Designing a minibinder for a DUF551 domain-containing protein from Eikenella

This site on the Eikenella DUF551 domain-containing protein mixes oily side chains with charged ones across a patch of strands and loops. The chemical problem is to cover that surface while making up for the water that its polar groups lose. The binder is a helical protein of 63 residues. All structures and binding outcomes here are computed, and none has been measured.

Target sequence, which may be one domain of the protein: MTPERIEQERNAFEGWFYENICGIQLPLNKSEIGRYCNFYTEDMFTAWCAAKSHAEQSEWISVKDRLPESSKRYLTFSSFYMRIVTAYYSVDRRMWLGVCRTDGITHWQPFPAPPTTNPAA

Starting binder: QNILREYDFDELVAFFRREYGYTRAQTRDLARDYDSGDIKDPELYEVLDMMFNNFREYVRRNQ

Predicted complex (target, then binder):
């Protein structure tokens, strides 16, 4: 998550926390370094961001909202073919590669994590 | 050998525009990168190699 994205999530978290948990400002007060003074609030924000990152592994991201930050392959949706296709995104070139009619890509997401080999629990 | 030396650039541009939607400038930059042999990301190389081999196959089939 980028610093800009983290601050967007902080704003959303604080609105939710105020309305659903505390109803007052004090638990949201921050130190000079920008961490919450209340350790439980800090832990909850960490969990909020982790949950958002996990959910994004299964959500389609519009290319109009944001583009990938790492150069690698992604799942993409092509409105030209109405199909899911794999495409490489080059951050340096700001281009999708390796798929026909790249101008039809409207959404993307990271590949899901590979299956976990269950350690013989 | 090398894509820019061995093939007609206008034909490459037309193929890349039709198949992928790239501009002439994008096609030139991709071909130059591929021909340089200096691509360190193996996923990027694999993708470019596939794209340029698709073009080679197109030319061969239309000889």
């Amino acid at each position: 998550m980028t610093p800009e994205r983290i601050e967007q999530e902080r704003n959303a978290f604080e609105g939710w926390f105020y309305e659903n948990i505390c109803g007052i400002q004090l638990p949201l007060n921050k130190s000079e370094i920008g961490r919450y003074c209340n350790f439980y609030t800090e832990d909850m924000f960490t969990a909020w961001c982790a949950a958002k990152s996990h959910a994004e592994q299964s959500e389609w991201i519009s290319v109009k909202d944001r583009l990938p930050e790492s150069s690698k392959r992604y799942l993409t949706f092509s409105s030209f073919y109405m199909r899911i296709v794999t495409a490489y995104y080059s951050v340096d070139r700001r281009m999708w590669l390796g798929v026909c009619r790249t101008d039809g890509i409207t959404h993307w997401q990271p590949f899901p994590a590979p299956p976990t080999t269950n350690p013989a629990a | 050998q090398n894509i820019l030396r061995e093939y007609d650039f206008d034909e490459l541009v037309a193929f890349f525009r039709r198949e992928y939607g790239y501009t002439r400038a994008q096609t030139r930059d991709l071909a130059r990168d591929y021909d340089s042999g200096d691509i360190k990301d193996p996923e990027l190389y694999e993708v470019l190699d596939m794209m340029f081999n698709n073009f080679r196959e197109y030319v061969r089939r239309n000889q």

Every target residue discussed is numbered above 70, and lower numbers belong to the binder. Each variant is made from, and compared with, the current lead, initially the starting binder.

1. M50, in the binder's helix 3, rests against the target's loop residue G98. What does M50R do? Predicted binding is stronger, and the variant becomes the current lead. R50 lies against V99 instead, while V47 leaves Y88 and Y20 loses a hydrogen bond to T102. Arginine's long stem may suit this loop by offering nonpolar contact while its charged tip stays in water.

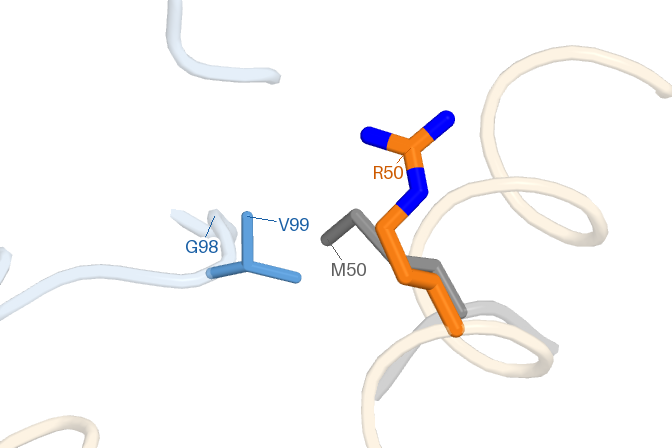
M50R beside target G98 and V99, with the old side chain gray, the new one orange and target residues blue. Each close-up shows one of several predicted models, with close polar atoms joined by dashes; the text counts only contacts that most of the models share.

2. Y20, in helix 1, touches the target's V99 and C100 and shares a backbone-to-backbone hydrogen bond with T102. What follows when Y20F removes its hydroxyl? The modelled interaction gets weaker, so tyrosine stays. F20 keeps V99 but loses C100, and its backbone bonds to the side chain of T102 instead. Although V47 regains Y88, the hydroxyl may matter more, perhaps by helping to orient the ring along the loop.

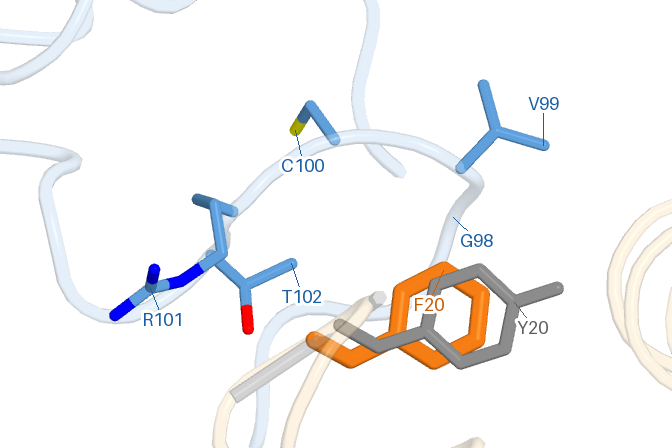
Y20F with target G98, V99, C100, R101 and T102.

3. L44, in helix 3, leans on the target's strand residue Y88. How does L44E compare? Predicted affinity increases, and the change is carried forward. E44 still touches Y88, adds L97 and forms a salt bridge with R93. Elsewhere, L30 meets R93, V47 meets G98 and Y20 recovers its lost bond to T102. Glutamate probably suits this boundary because its stem covers nonpolar surface while its tip pairs with arginine.

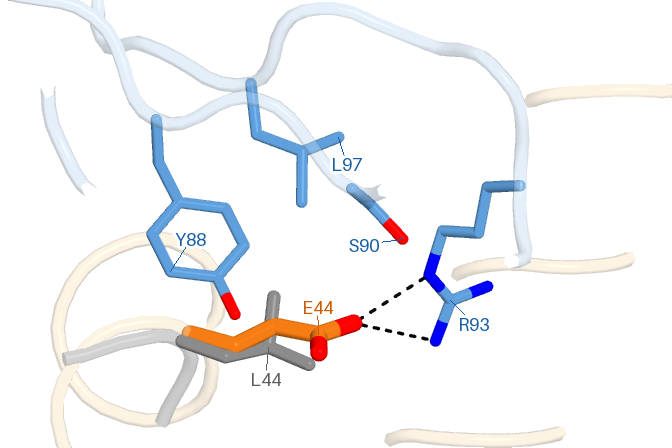
L44E with target Y88, S90, R93 and L97.

4. Next door in helix 3, E43 lies against the target's R73 and Y88. What is the effect of E43W? The variant is predicted to bind more weakly and is set aside. W43 touches the same residues, so its larger ring finds no new partner. The likely cost is the removal of a negative charge near the positive R73.

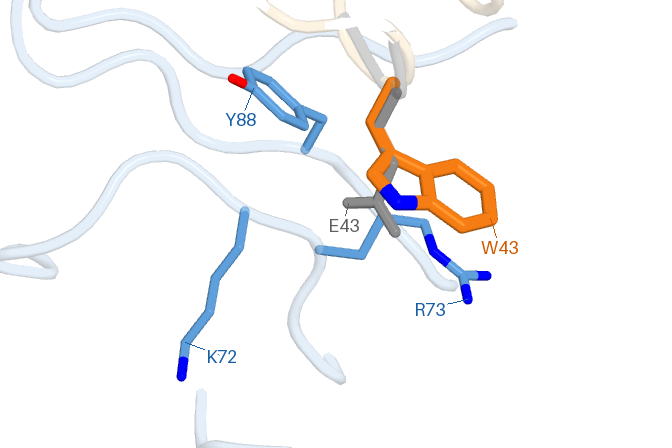
E43W with target K72, R73 and Y88.

5. E44 contacts the target's Y88 and L97 and pairs with R93. What happens with E44W? Predicted binding is far weaker, and glutamate stays. W44 spreads over Y88, S90, R93 and L97 but cannot form a salt bridge. The binder's D29 pairs with R93 instead, while L30 loses R93 and V47 loses G98. Broader coverage apparently cannot replace a well-placed charge.

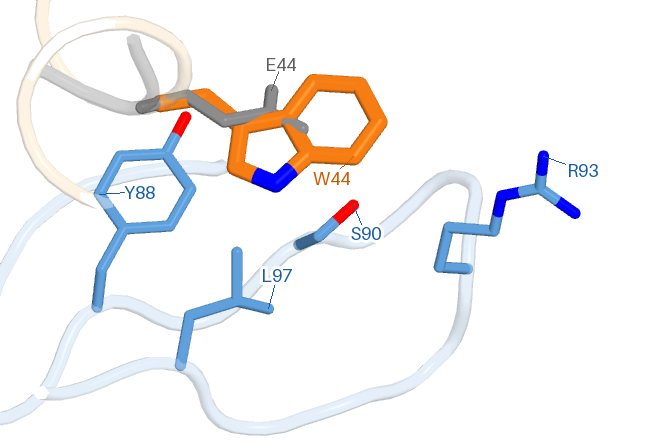
E44W with target Y88, S90, R93 and L97.

6. R32, in helix 2, has no lasting contact with the target. Does reversing its charge with R32E matter? Predicted affinity decreases, so the change is dropped. E32 makes no steady contact either, but V47 loses G98 and M51 loses L97. Local contacts do not explain the result; an indirect effect on how the helices sit is possible.

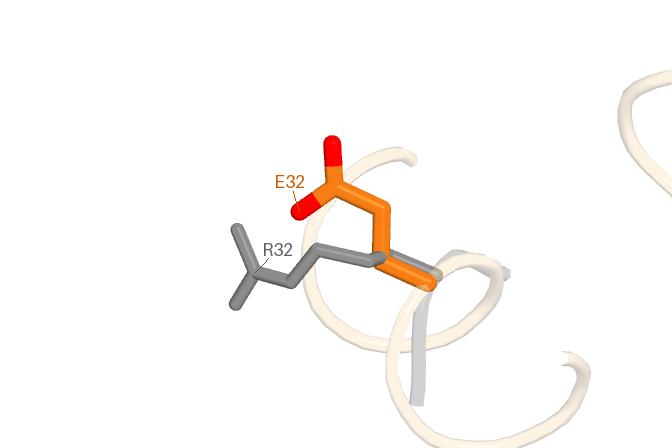
R32E, with no target residue close enough to be drawn.

7. The acidic E44 sits against Y88 and L97 and bridges to the target's R93. How does the charge reversal E44R fare? The modelled interaction gets much weaker, leaving the current lead in place. R44 keeps Y88, loses L97 and brings a positive charge close to R93. D29 pairs with R93 and Y22 reaches T102, but L30, V47 and M51 all shed contacts. Replacing attraction with repulsion probably contributes to the loss.

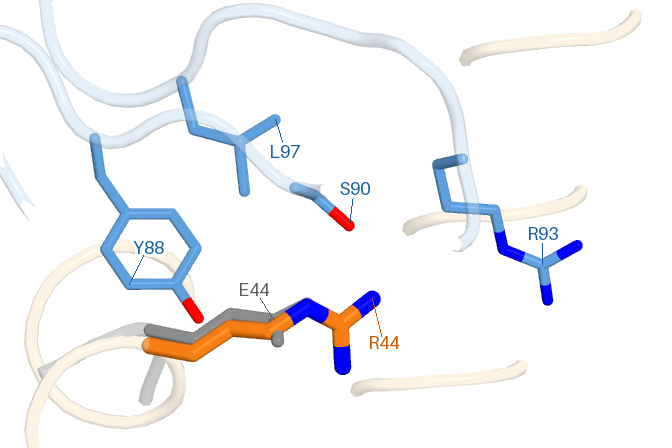
E44R with target Y88, S90, R93 and L97.

8. Y20 covers the target's V99 and C100, and its backbone hydrogen-bonds to T102. What comes of the smaller side chain in Y20T? The variant is less likely to bind, by the model, and is not kept. T20 gives up those contacts for a backbone-to-backbone bond with D103, and V47 loses G98. Taken with Y20F, this suggests that neither a ring nor a hydroxyl alone reproduces tyrosine's fit.

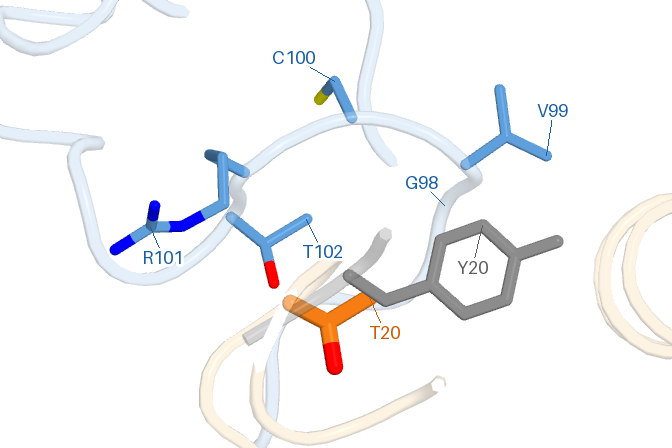
Y20T with target G98, V99, C100, R101 and T102.

9. Y22, in the loop after helix 1, touches the target's M95 and hydrogen-bonds to the backbone of W96. What does Y22I do? This variant is predicted to bind more tightly and becomes the current lead. I22 keeps M95 without the hydrogen bond. L48 now reaches L97, while L30 leaves M95 and V47 leaves G98. A compact hydrophobic residue may let the surfaces settle together better, though the contacts alone do not establish why.

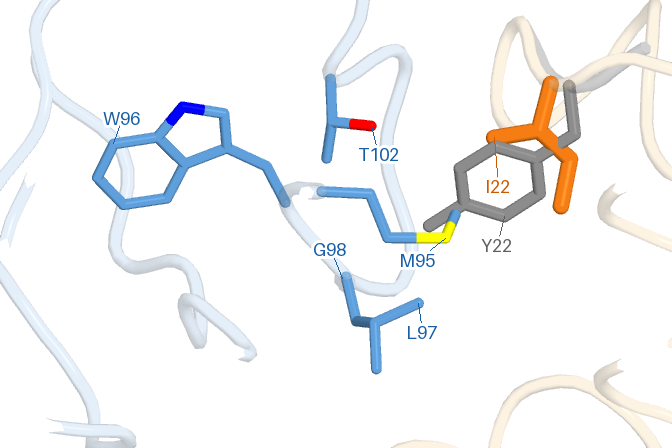
Y22I with target M95, W96, L97, G98 and T102.

10. L30, in helix 2, lies against the target's R93 and L97. What happens when L30G removes the side chain? Predicted affinity decreases sharply, so leucine remains. G30 only grazes R93, E44 loses L97 and Y20 loses a hydrogen bond to T102. Glycine probably leaves a gap in the interface, and its flexibility may also destabilize the helix.

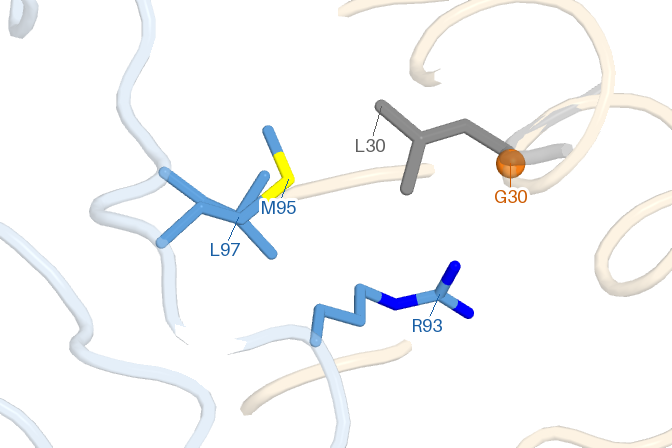
L30G with target R93, M95 and L97.

11. E19, in helix 1, shares a backbone-to-backbone hydrogen bond with the target's R101. How does E19R compare? Predicted binding is weaker, and the change is discarded. R19 merely brushes V99, C100 and R101, and the hydrogen bond is gone. Although that bond uses no side-chain atoms, an acidic side chain may be a better neighbor for R101 than another positive charge.

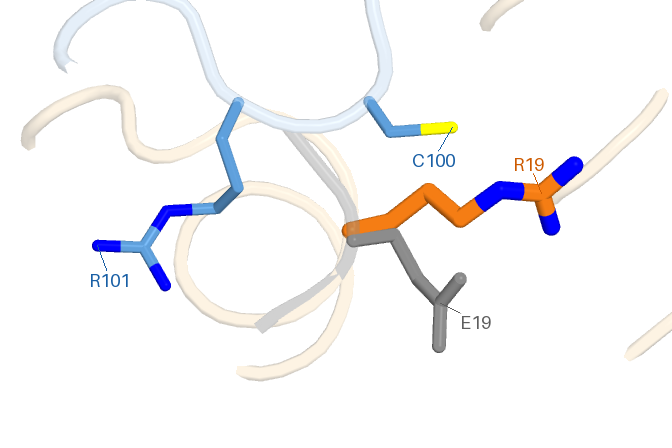
E19R with target C100 and R101.

12. L48, in helix 3, meets the target's L97. What is the result of L48W? The modelled interaction gets weaker, so the current lead stands. W48 keeps L97 and also reaches R93, but the binder's D41 no longer rests on Y88. The bulky ring may crowd the area around R93 and shift nearby packing, whereas leucine fits against L97 in less space.

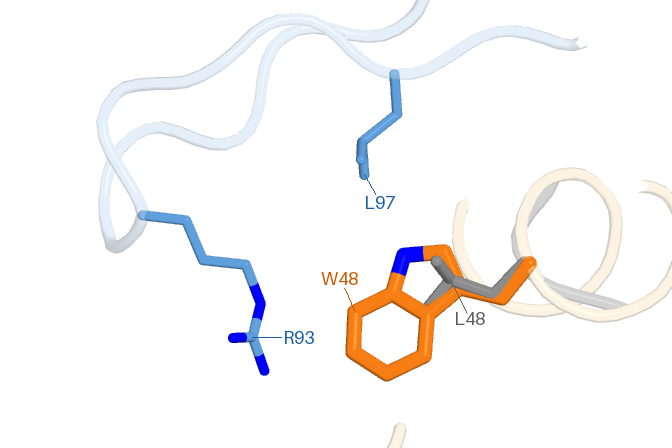
L48W with target R93 and L97.

13. E44 still touches the target's Y88 and L97 while pairing with R93. Where does E44I leave the design? It is predicted to bind far more weakly, and glutamate is retained. I44 preserves the packing on Y88 and L97 but lacks the salt bridge. D29 pairs with R93, L30 moves from R93 to M95, and D41 and L48 lose packing contacts. The missing charge is a likely cause, perhaps compounded by isoleucine's branching close to the helix backbone.

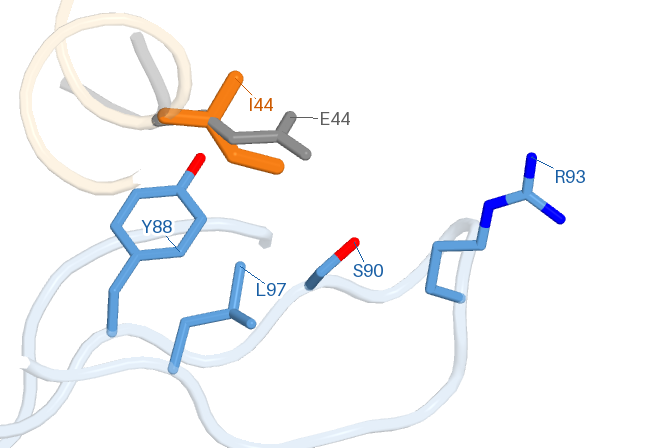
E44I with target Y88, S90, R93 and L97.

14. D33, in helix 2, forms its own salt bridge with the target's R93. What follows from D33W? The variant is much less likely to bind, by the model, and is set aside. W33 lies against R93, but the salt bridges from both positions 33 and 44 disappear. E44 instead hydrogen-bonds to S90 and sits near the like-charged D92. Tryptophan seems to disrupt the whole arrangement of charges around R93.

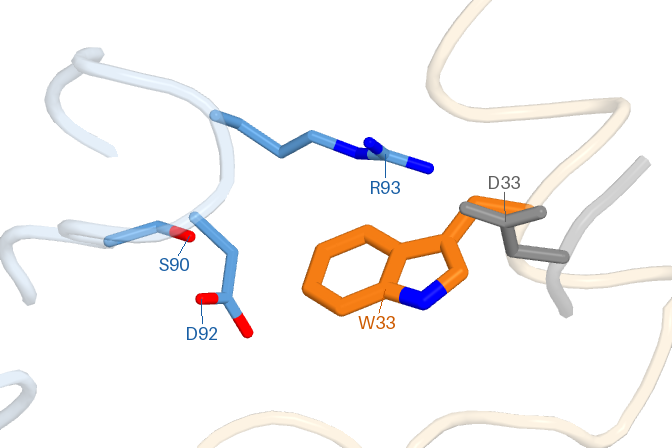
D33W with target S90, D92 and R93.

15. G21, in the loop after helix 1, makes only glancing contact with the target's R101 and D103. What does adding a side chain with G21M do? Predicted affinity decreases greatly, so glycine stays. M21 presses against R101 and D103, but neighboring Y20 loses its backbone-to-backbone bond with T102. Glycine may permit a turn or a close approach that methionine cannot, which would outweigh the added contact.

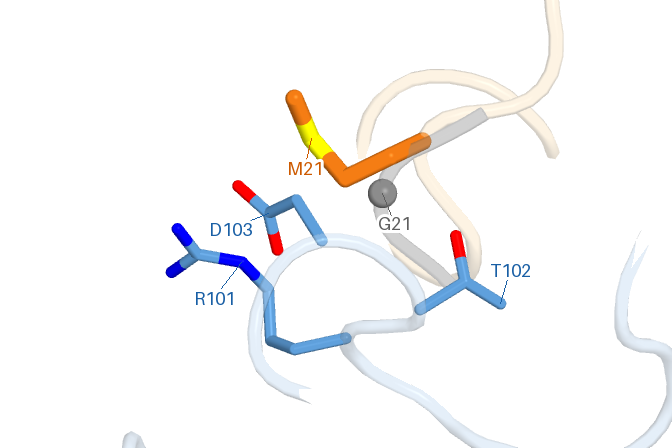
G21M with target R101, T102 and D103.

16. E19 meets the target through its backbone bond with R101. How does the nonpolar replacement E19L fare? Predicted binding is far weaker, and the change is dropped. L19 keeps that bond and adds contact with C100, while E44 loses L97. Both replacements at position 19 remove a negative charge near R101, which may be their shared cost. The contacts do not explain why leucine costs so much.

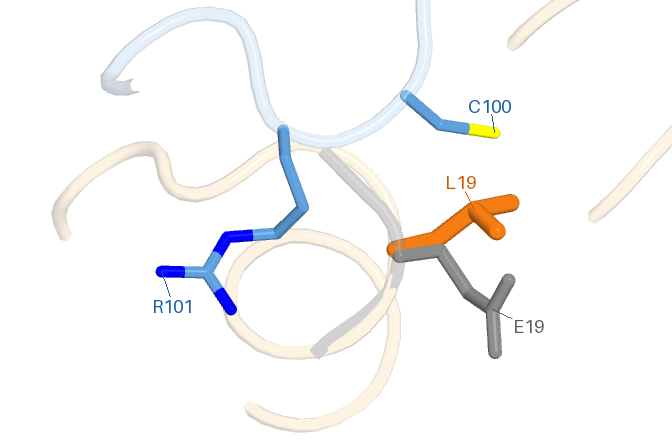
E19L with target C100 and R101.

17. E44 combines contact with Y88 and L97 and a salt bridge to the target's R93. With I22 now present, what does restoring leucine through E44L do? The modelled interaction gets weaker, so E44 stays. L44 touches only Y88, and L48 loses L97, although E43 gains a hydrogen bond to the backbone of R73. Every alternative tried at position 44 lacks the bridge to R93, supporting the inference that this charge pair matters.

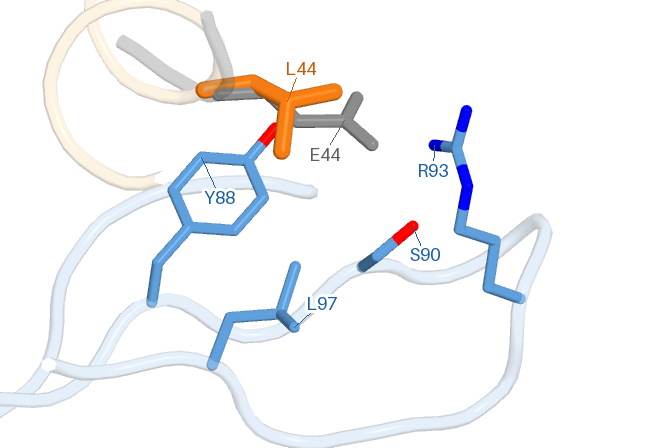
E44L with target Y88, S90, R93 and L97.

The best design overall carries Y22I, L44E and M50R. It is predicted to bind far more tightly than the starting binder, and its interface is modelled with confidence.

Final binder: QNILREYDFDELVAFFRREYGITRAQTRDLARDYDSGDIKDPEEYEVLDRMFNNFREYVRRNQ

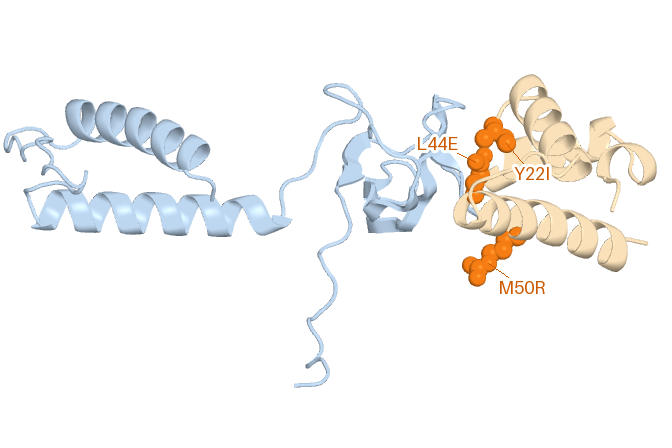
The whole final complex, with the target pale blue, the binder pale orange and the side chains that differ from the start shown as orange spheres.

The predictions favor a binder that covers the target's nonpolar surface and sets acidic side chains beside its arginines. D33 and E44 pair with the target's R93, while E43 and E46 pair with R73 and D41 hydrogen-bonds to Y88. The hydrophobic L30, V47, L48 and M51 gather around the target's L97, and I22 and Q26 cover M95. Isoleucine is favored over tyrosine at position 22, and arginine over methionine at position 50, beside V99. The roles of Q26, D41, E46, V47 and M51 rest on modelled contacts alone, since no variant changes them.

Along the target's loop from V99 to D103, the predictions favor glutamate at binder position 19, tyrosine at 20 and glycine at 21, with their backbone hydrogen bonds to the target left undisturbed. They argue against removing the acids at 19, 33, 43 or 44, stripping the side chain from 30, reversing the charge at 32, or adding bulk at 21 or 48. On this surface, a side chain that touches more of the target can still lower predicted affinity, particularly when it costs a salt bridge or a backbone hydrogen bond.